Editing a minibinder against a Vibrio DUF4123 protein

The surface that this binder covered was made mostly of loops, bordered by stretches of strand and helix, and it mixed aromatic and aliphatic side chains with charged ones. It belonged to a DUF4123 domain-containing protein from Vibrio, and the binder was a minibinder of 71 residues. All structures and effects on binding described here came from computation, with no experiment behind them.

Target sequence: MKHKALEKLMTTPEMDHWLVVDTVRVPDIAQLAYQCEEAPAMQKLFVGTEHEHLLAQSPVAFRFTGSEEIAIQMVEDYALRTSCVLFSCERSLDEETLMAHLQALHDVYIDSAPLFFRYYGSPLWEEIVHQLTDEDIRTILGPCQSMSWTDSNQQFRTLHHPARMPEAVTQPYELISPVFKAWV

Starting binder: MSEEEKEERRKRIEKLQKELKRLIESDDDEDNEEKIKEIDKQIYELASLDEKAFAIVVFKYDAYLKRRRRR

This is the structural model for those sequences.
Amino acid sequence: MKHKALEKLMTTPEMDHWLVVDTVRVPDIAQLAYQCEEAPAMQKLFVGTEHEHLLAQSPVAFRFTGSEEIAIQMVEDYALRTSCVLFSCERSLDEETLMAHLQALHDVYIDSAPLFFRYYGSPLWEEIVHQLTDEDIRTILGPCQSMSWTDSNQQFRTLHHPARMPEAVTQPYELISPVFKAWV
Amino acid sequence: MSEEEKEERRKRIEKLQKELKRLIESDDDEDNEEKIKEIDKQIYELASLDEKAFAIVVFKYDAYLKRRRRR
């Protein structure tokens, strides 16, 4: 099965794509990534953070180049579909800057309450993306051009950065959209 | 998974969050550090089982200490 929207995203020139995956829900993701991608450059997002006591359960980020098997499973495998998001950034973006964003996004504030944010739980975005302010979109995407997921109708969806030249966000990360107030 | 099973998991998370808060708010922070880390791990794993558990109100130990010191 092919997704036209994913194919269009992957053929956009001078972009890198990184898949962030919940390893508790998808325990075989590292094996799949190394079987299917030539150079996944996989990183555990809890390394070097306040969450190192959770390192064995750490989400991972790996470079995705459009491998057919992973693309199919992102749509058809319930665990992967509901447990990953794809960040797309300009290839010129420094990888350390990108990883710092993906690490920092775990720790957000809503009305001064600190929360751990499982942003790779993709059903979230189907529920709330239309309710986000531009400020929150800037926080969620940071230096990235977009974040994408597969919805419950198996359609590929993308949240686009409101700025043409996205910039890294400085901690502390805050989410201010009214939809988030129910979380606290 | 049934709605009853999802509600049971949510109740387990809430129970663990109450215990975590109790330990963080106690004055015996040094003795509780390993318990706090273990409970935090259990909450994370349980939340991951629910594809719609987007955020967990978790008072991080370091964040708690910063608030206490500002008093």

At the start, the binder's second helix lay against target H53, L54 and Q57, with binder Y44 resting among V24, F46 and F116. The loop after that helix ran along target residues 114 to 118. Each round edited the best design so far and was judged against it.

The first round changed two loop residues, D to E at position 50 and F to I at position 54. The aspartate had grazed target R25 and R118, while the phenylalanine lay against L124 and W183 and shared a backbone hydrogen bond with R118. The pair was computed to be unfavorable and was dropped. The binder took a different pose, with both new residues on target W183 and the isoleucine also on L115. Losing the R118 bond may have mattered.

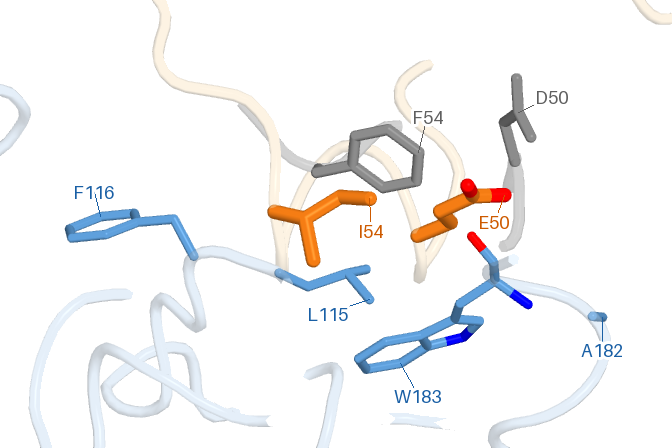
F to I at 54 and D to E at 50 near target L115 and W183, with the old binder laid onto the new pose, old side chains gray, new ones orange and target residues blue. These views use one predicted model apiece and draw its polar contacts as dashes; only those that persist from model to model count as bonds in the text.

Round two returned to that phenylalanine with F to Y at position 54, and added I to F at position 56, where the isoleucine had made a backbone hydrogen bond with target F116. Predicted affinity increased, and both edits were kept. The pose shifted, and binder F56 settled among target V108, I110, L115, F117, L175, F180 and W183, while Y54 had a backbone bond to R118. Burying a ring in that hydrophobic pocket was the likely gain, though neither edit was tested alone.

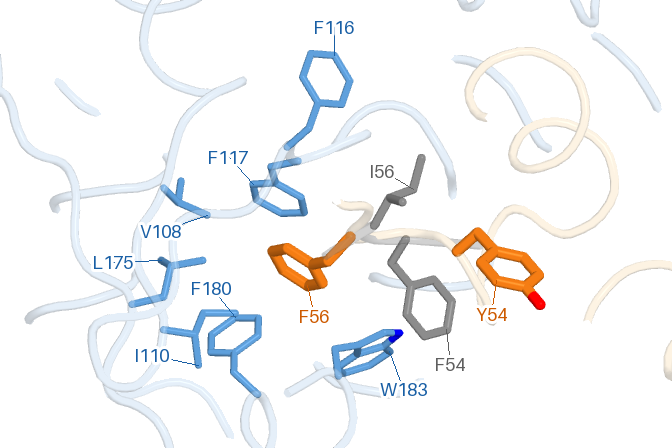
I to F at 56 and F to Y at 54, with target V108, I110, F117, L175, F180 and W183.

Next came E to R at position 51. This loop glutamate had formed a salt bridge with target R25 and leaned on G121 and P123. The design was predicted to bind much worse. The arginine retained only the contact with P123, and it had probably replaced an attraction to R25 with a repulsion.

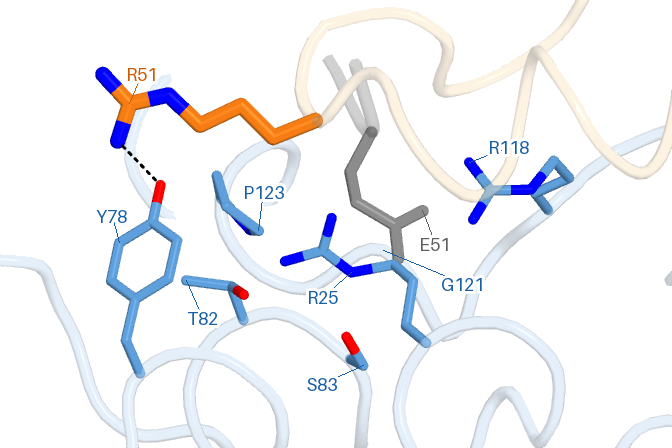
E to R at 51, with target R25, R118, G121 and P123.

Round four removed the same salt-bridging glutamate with E to Q at position 51, alongside L to K at position 49, a helix residue that had only brushed target R25. Predicted affinity decreased. Both new side chains made just glancing contacts, and the bridge was gone. Glutamine has nearly the shape of glutamate, so the charge seemed to matter, although the added lysine near R25 could have shared the blame.

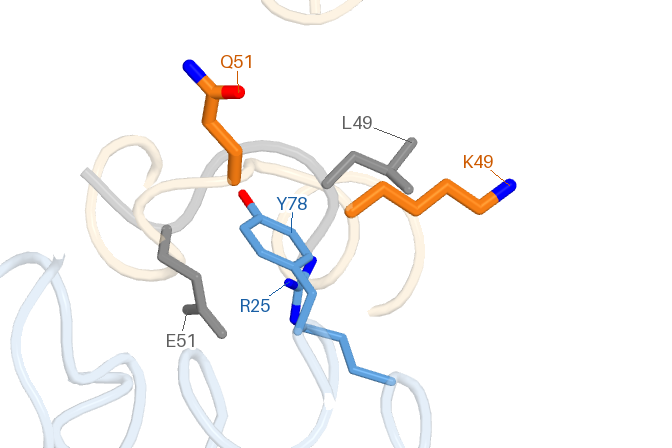
E to Q at 51 and L to K at 49 near target R25 and Y78, with the old binder laid onto the new pose.

Round five paired K to L at position 52 with F to L at position 56. The lysine had made a salt bridge with target E127, and the phenylalanine had filled the hydrophobic pocket. The result was computed to be unfavorable. In a shifted pose, binder L52 had no bridge, and L56 lay on target F116 and R118, outside the pocket. Either loss could have accounted for the decline.

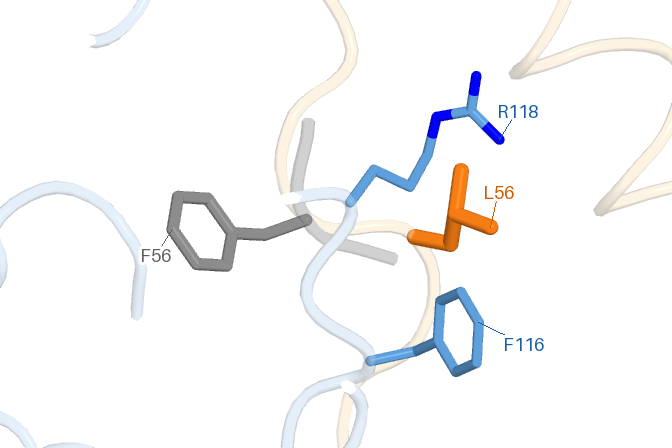
F to L at 56 near target F116 and R118, with the old binder laid onto the new pose.

In round six the edits were L to Y at position 49 and A to M at position 55. The leucine had skimmed target R25, and the loop alanine had touched L124 and hydrogen-bonded to R118, backbone to backbone. This design was predicted to bind worse. The tyrosine reached target V24 and the methionine G121, P123 and L124, but the pose moved and that backbone bond disappeared. The added bulk may have displaced the loop.

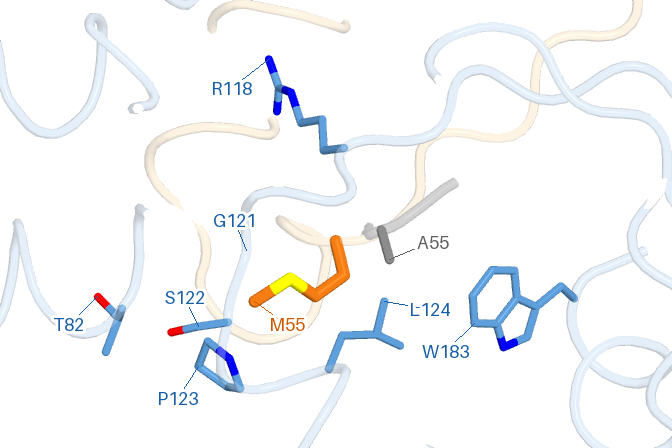
A to M at 55, with target R118, G121, P123 and L124.

Round seven combined S to T at position 2, which had no lasting contact with the target, and V to K at position 58, a loop residue that just reached target L115. Predicted affinity increased, and both were carried forward. The threonine also stayed clear, while the lysine rested against target L115 and V184. Its longer reach made it the more plausible contributor.

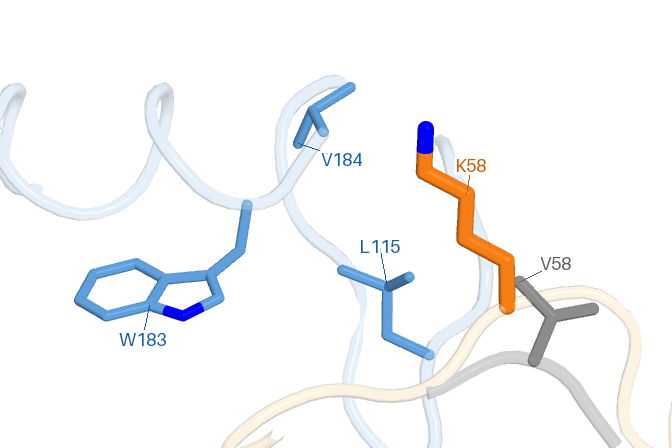
V to K at 58, with target L115, W183 and V184.

Round eight tried A to I at position 55 with V to Y at position 57. The old residues had formed backbone hydrogen bonds with target R118 and F116, respectively. The combination was computed to be unfavorable. The pose shifted, the isoleucine turned toward target L115, F117 and W183, and the tyrosine scarcely met P114 and L115. Both backbone bonds were lost, which suggested that the loop had slipped out of register.

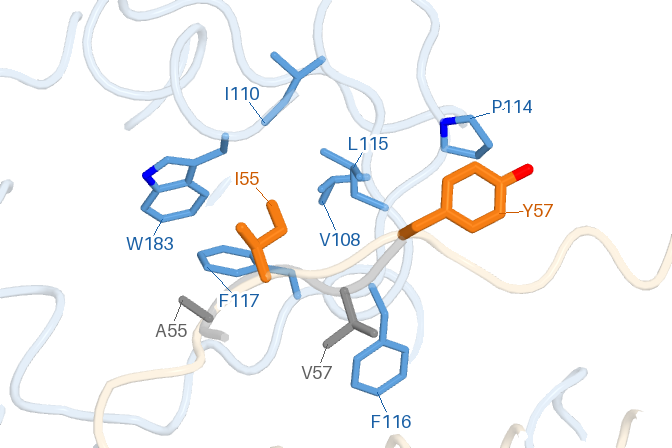
A to I at 55 and V to Y at 57, with target P114, L115, F117 and W183.

Round nine made A to I at position 55 alone, again replacing the alanine beside target R118 and L124. Predicted affinity decreased sharply. The isoleucine made the same contacts as in round eight, with a shifted pose and no bond to R118. It was therefore enough to disturb the loop by itself, and the tyrosine had, if anything, softened the damage.

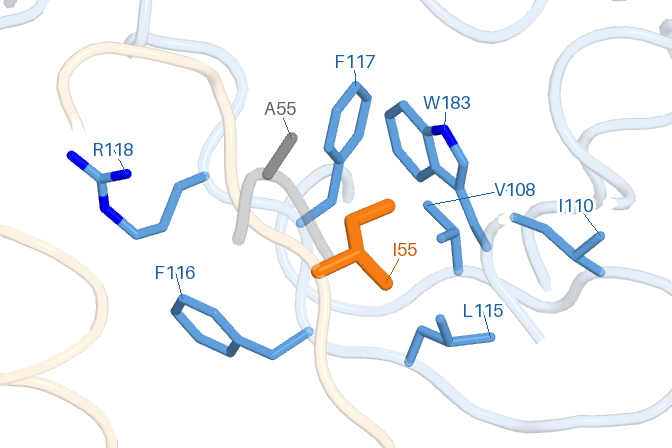
A to I at 55, with target L115, F117, R118 and W183.

Round ten brought F to L at position 59 and D to A at position 62. The loop phenylalanine had no regular partner, and the aspartate, in the third helix, had sat against target E50 and close to D107. The design was predicted to bind better and became the best design so far. The leucine now touched target F116, and the alanine still met E50. Both the new hydrophobic contact and the removal of a negative charge near two acidic residues could have helped.

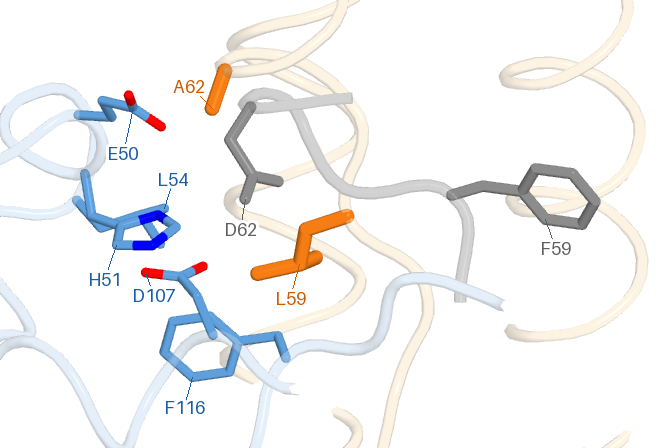
D to A at 62 and F to L at 59, with target E50, D107 and F116.

Round eleven made E to L at position 45 and F to N at position 56. The helix glutamate had hydrogen-bonded to target Q57, and the phenylalanine had occupied the pocket. These edits were computed to be strongly unfavorable. The binder adopted another pose, in which the asparagine had no stable contact and the leucine grazed target P123, L124 and E127. A small polar group was presumably a poor match for the pocket, though the Q57 bond vanished too.

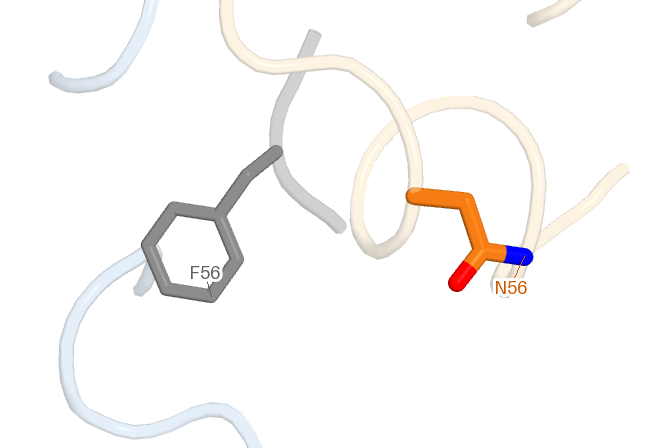
F to N at 56, with the old binder laid onto the new pose and no target residue near enough to draw.

Round twelve was A to D at position 47, a helix residue in light contact with target R118. Predicted affinity decreased. The aspartate formed no salt bridge with that arginine, while binder Y44 lost its hydrogen bond to target Y120 and binder K52 its bridge to E127. The new charge seemed to have unsettled its neighbors without finding a partner.

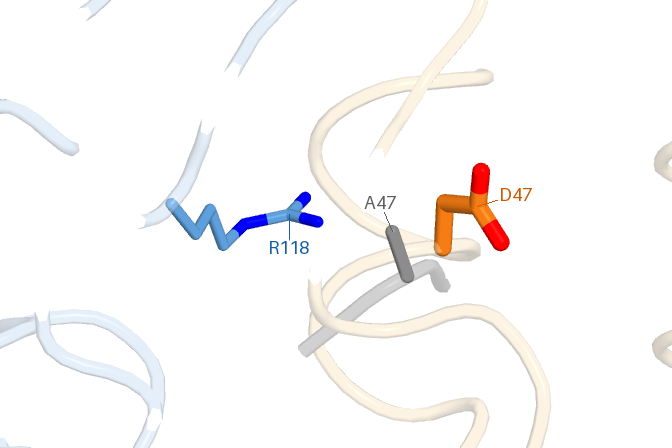
A to D at 47, with target R118.

In round thirteen, K to R at position 52 replaced the lysine that lay on target P123, bridged to E127 and made a backbone bond with W183. Predicted affinity was essentially unchanged, and the lysine stayed. Arginine preserved the bridge and the backbone bond, so either positive side chain appeared to serve.

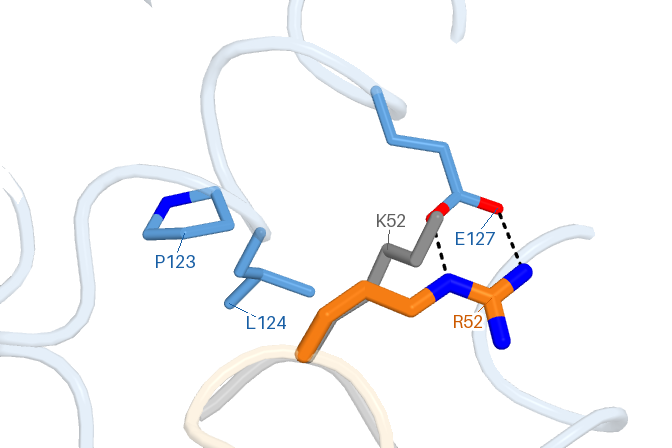
K to R at 52, with target P123, L124 and E127.

Round fourteen was Y to G at position 54, where the tyrosine by then only brushed target R118 and W183. The edit was computed to be favorable and was kept. Glycine gained no contacts that would explain this. Perhaps its flexibility eased the path of the loop, once a ring there had little to do.

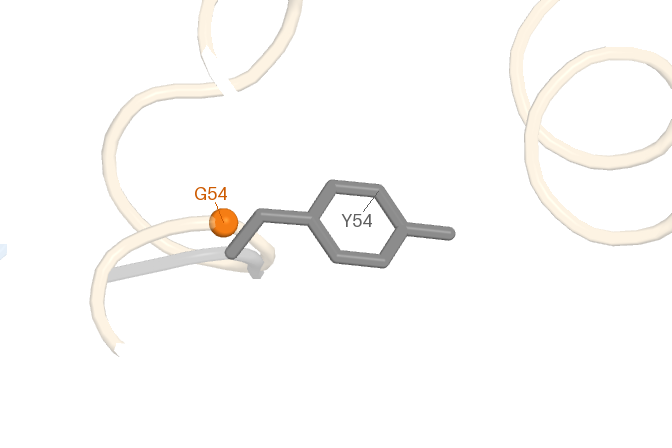
Y to G at 54, with no target residue near enough to draw.

With that glycine next door, round fifteen repeated A to I at position 55, where the alanine still touched target L124 and bonded to R118. The design was predicted to bind worse, though the drop was smaller than in round nine. The isoleucine kept the backbone bond and met target F117, G121 and L124, but binder S48 and E51 no longer packed against R25. Even with the bond intact, the site seemed short of room.

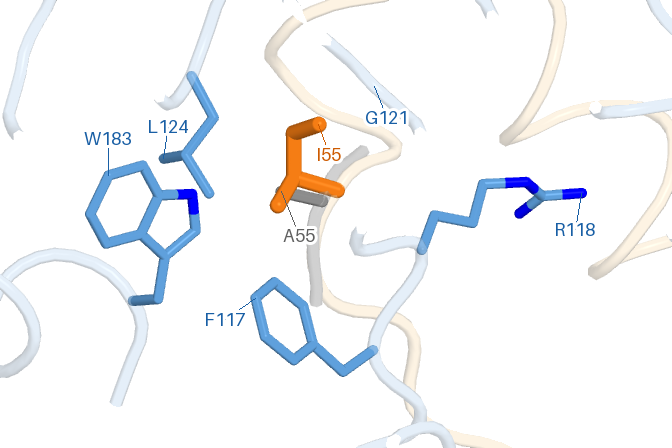
A to I at 55, with target F117, R118, G121 and L124.

Round sixteen changed K to L at position 58, where the lysine lay against target L115. Predicted affinity decreased greatly. The leucine touched the same residue, so the contacts did not account for the loss. Lysine's charge or length may have mattered.

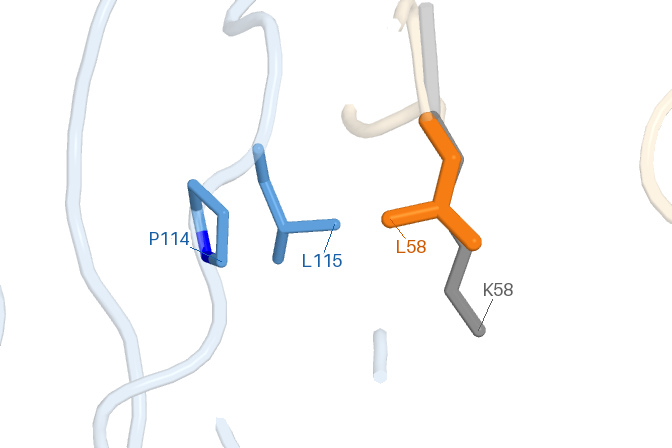
K to L at 58, with target P114 and L115.

The best design overall was the one from round fourteen, carrying T2, G54, F56, K58, L59 and A62. It was predicted to bind much better than the starting design, with a confidently modelled interface.

Final binder: MTEEEKEERRKRIEKLQKELKRLIESDDDEDNEEKIKEIDKQIYELASLDEKAGAFVKLKYAAYLKRRRRR

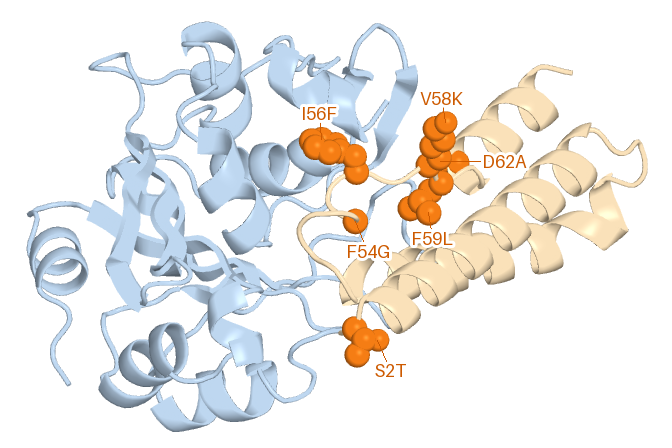
The final complex, with the target pale blue, the binder pale orange and side chains that differ from the start as orange spheres.

What the predictions favored on this target was a helix and loop held by hydrophobic packing, backbone pairing and matched charges. Binder F56 filled the pocket around target F117, F180 and W183, and designs with leucine or asparagine there fared worse, always alongside a second edit. Binder Y44, never edited, anchored the helix near target F46 and Y120. Binder A55 and V57 paired with the backbone of target R118 and F116, and the predictions preferred alanine to anything bulkier tried at 55, with glycine over tyrosine at 54.

They also favored glutamate at binder position 51, facing target R25 and R118, a positive side chain at 52 for target E127, and lysine at 58. Leucine at 59 and alanine at 62 helped as a pair. The things to avoid, by these computations, were a positive charge at 51, aspartate at 47, isoleucine at 55 and leucine at 58.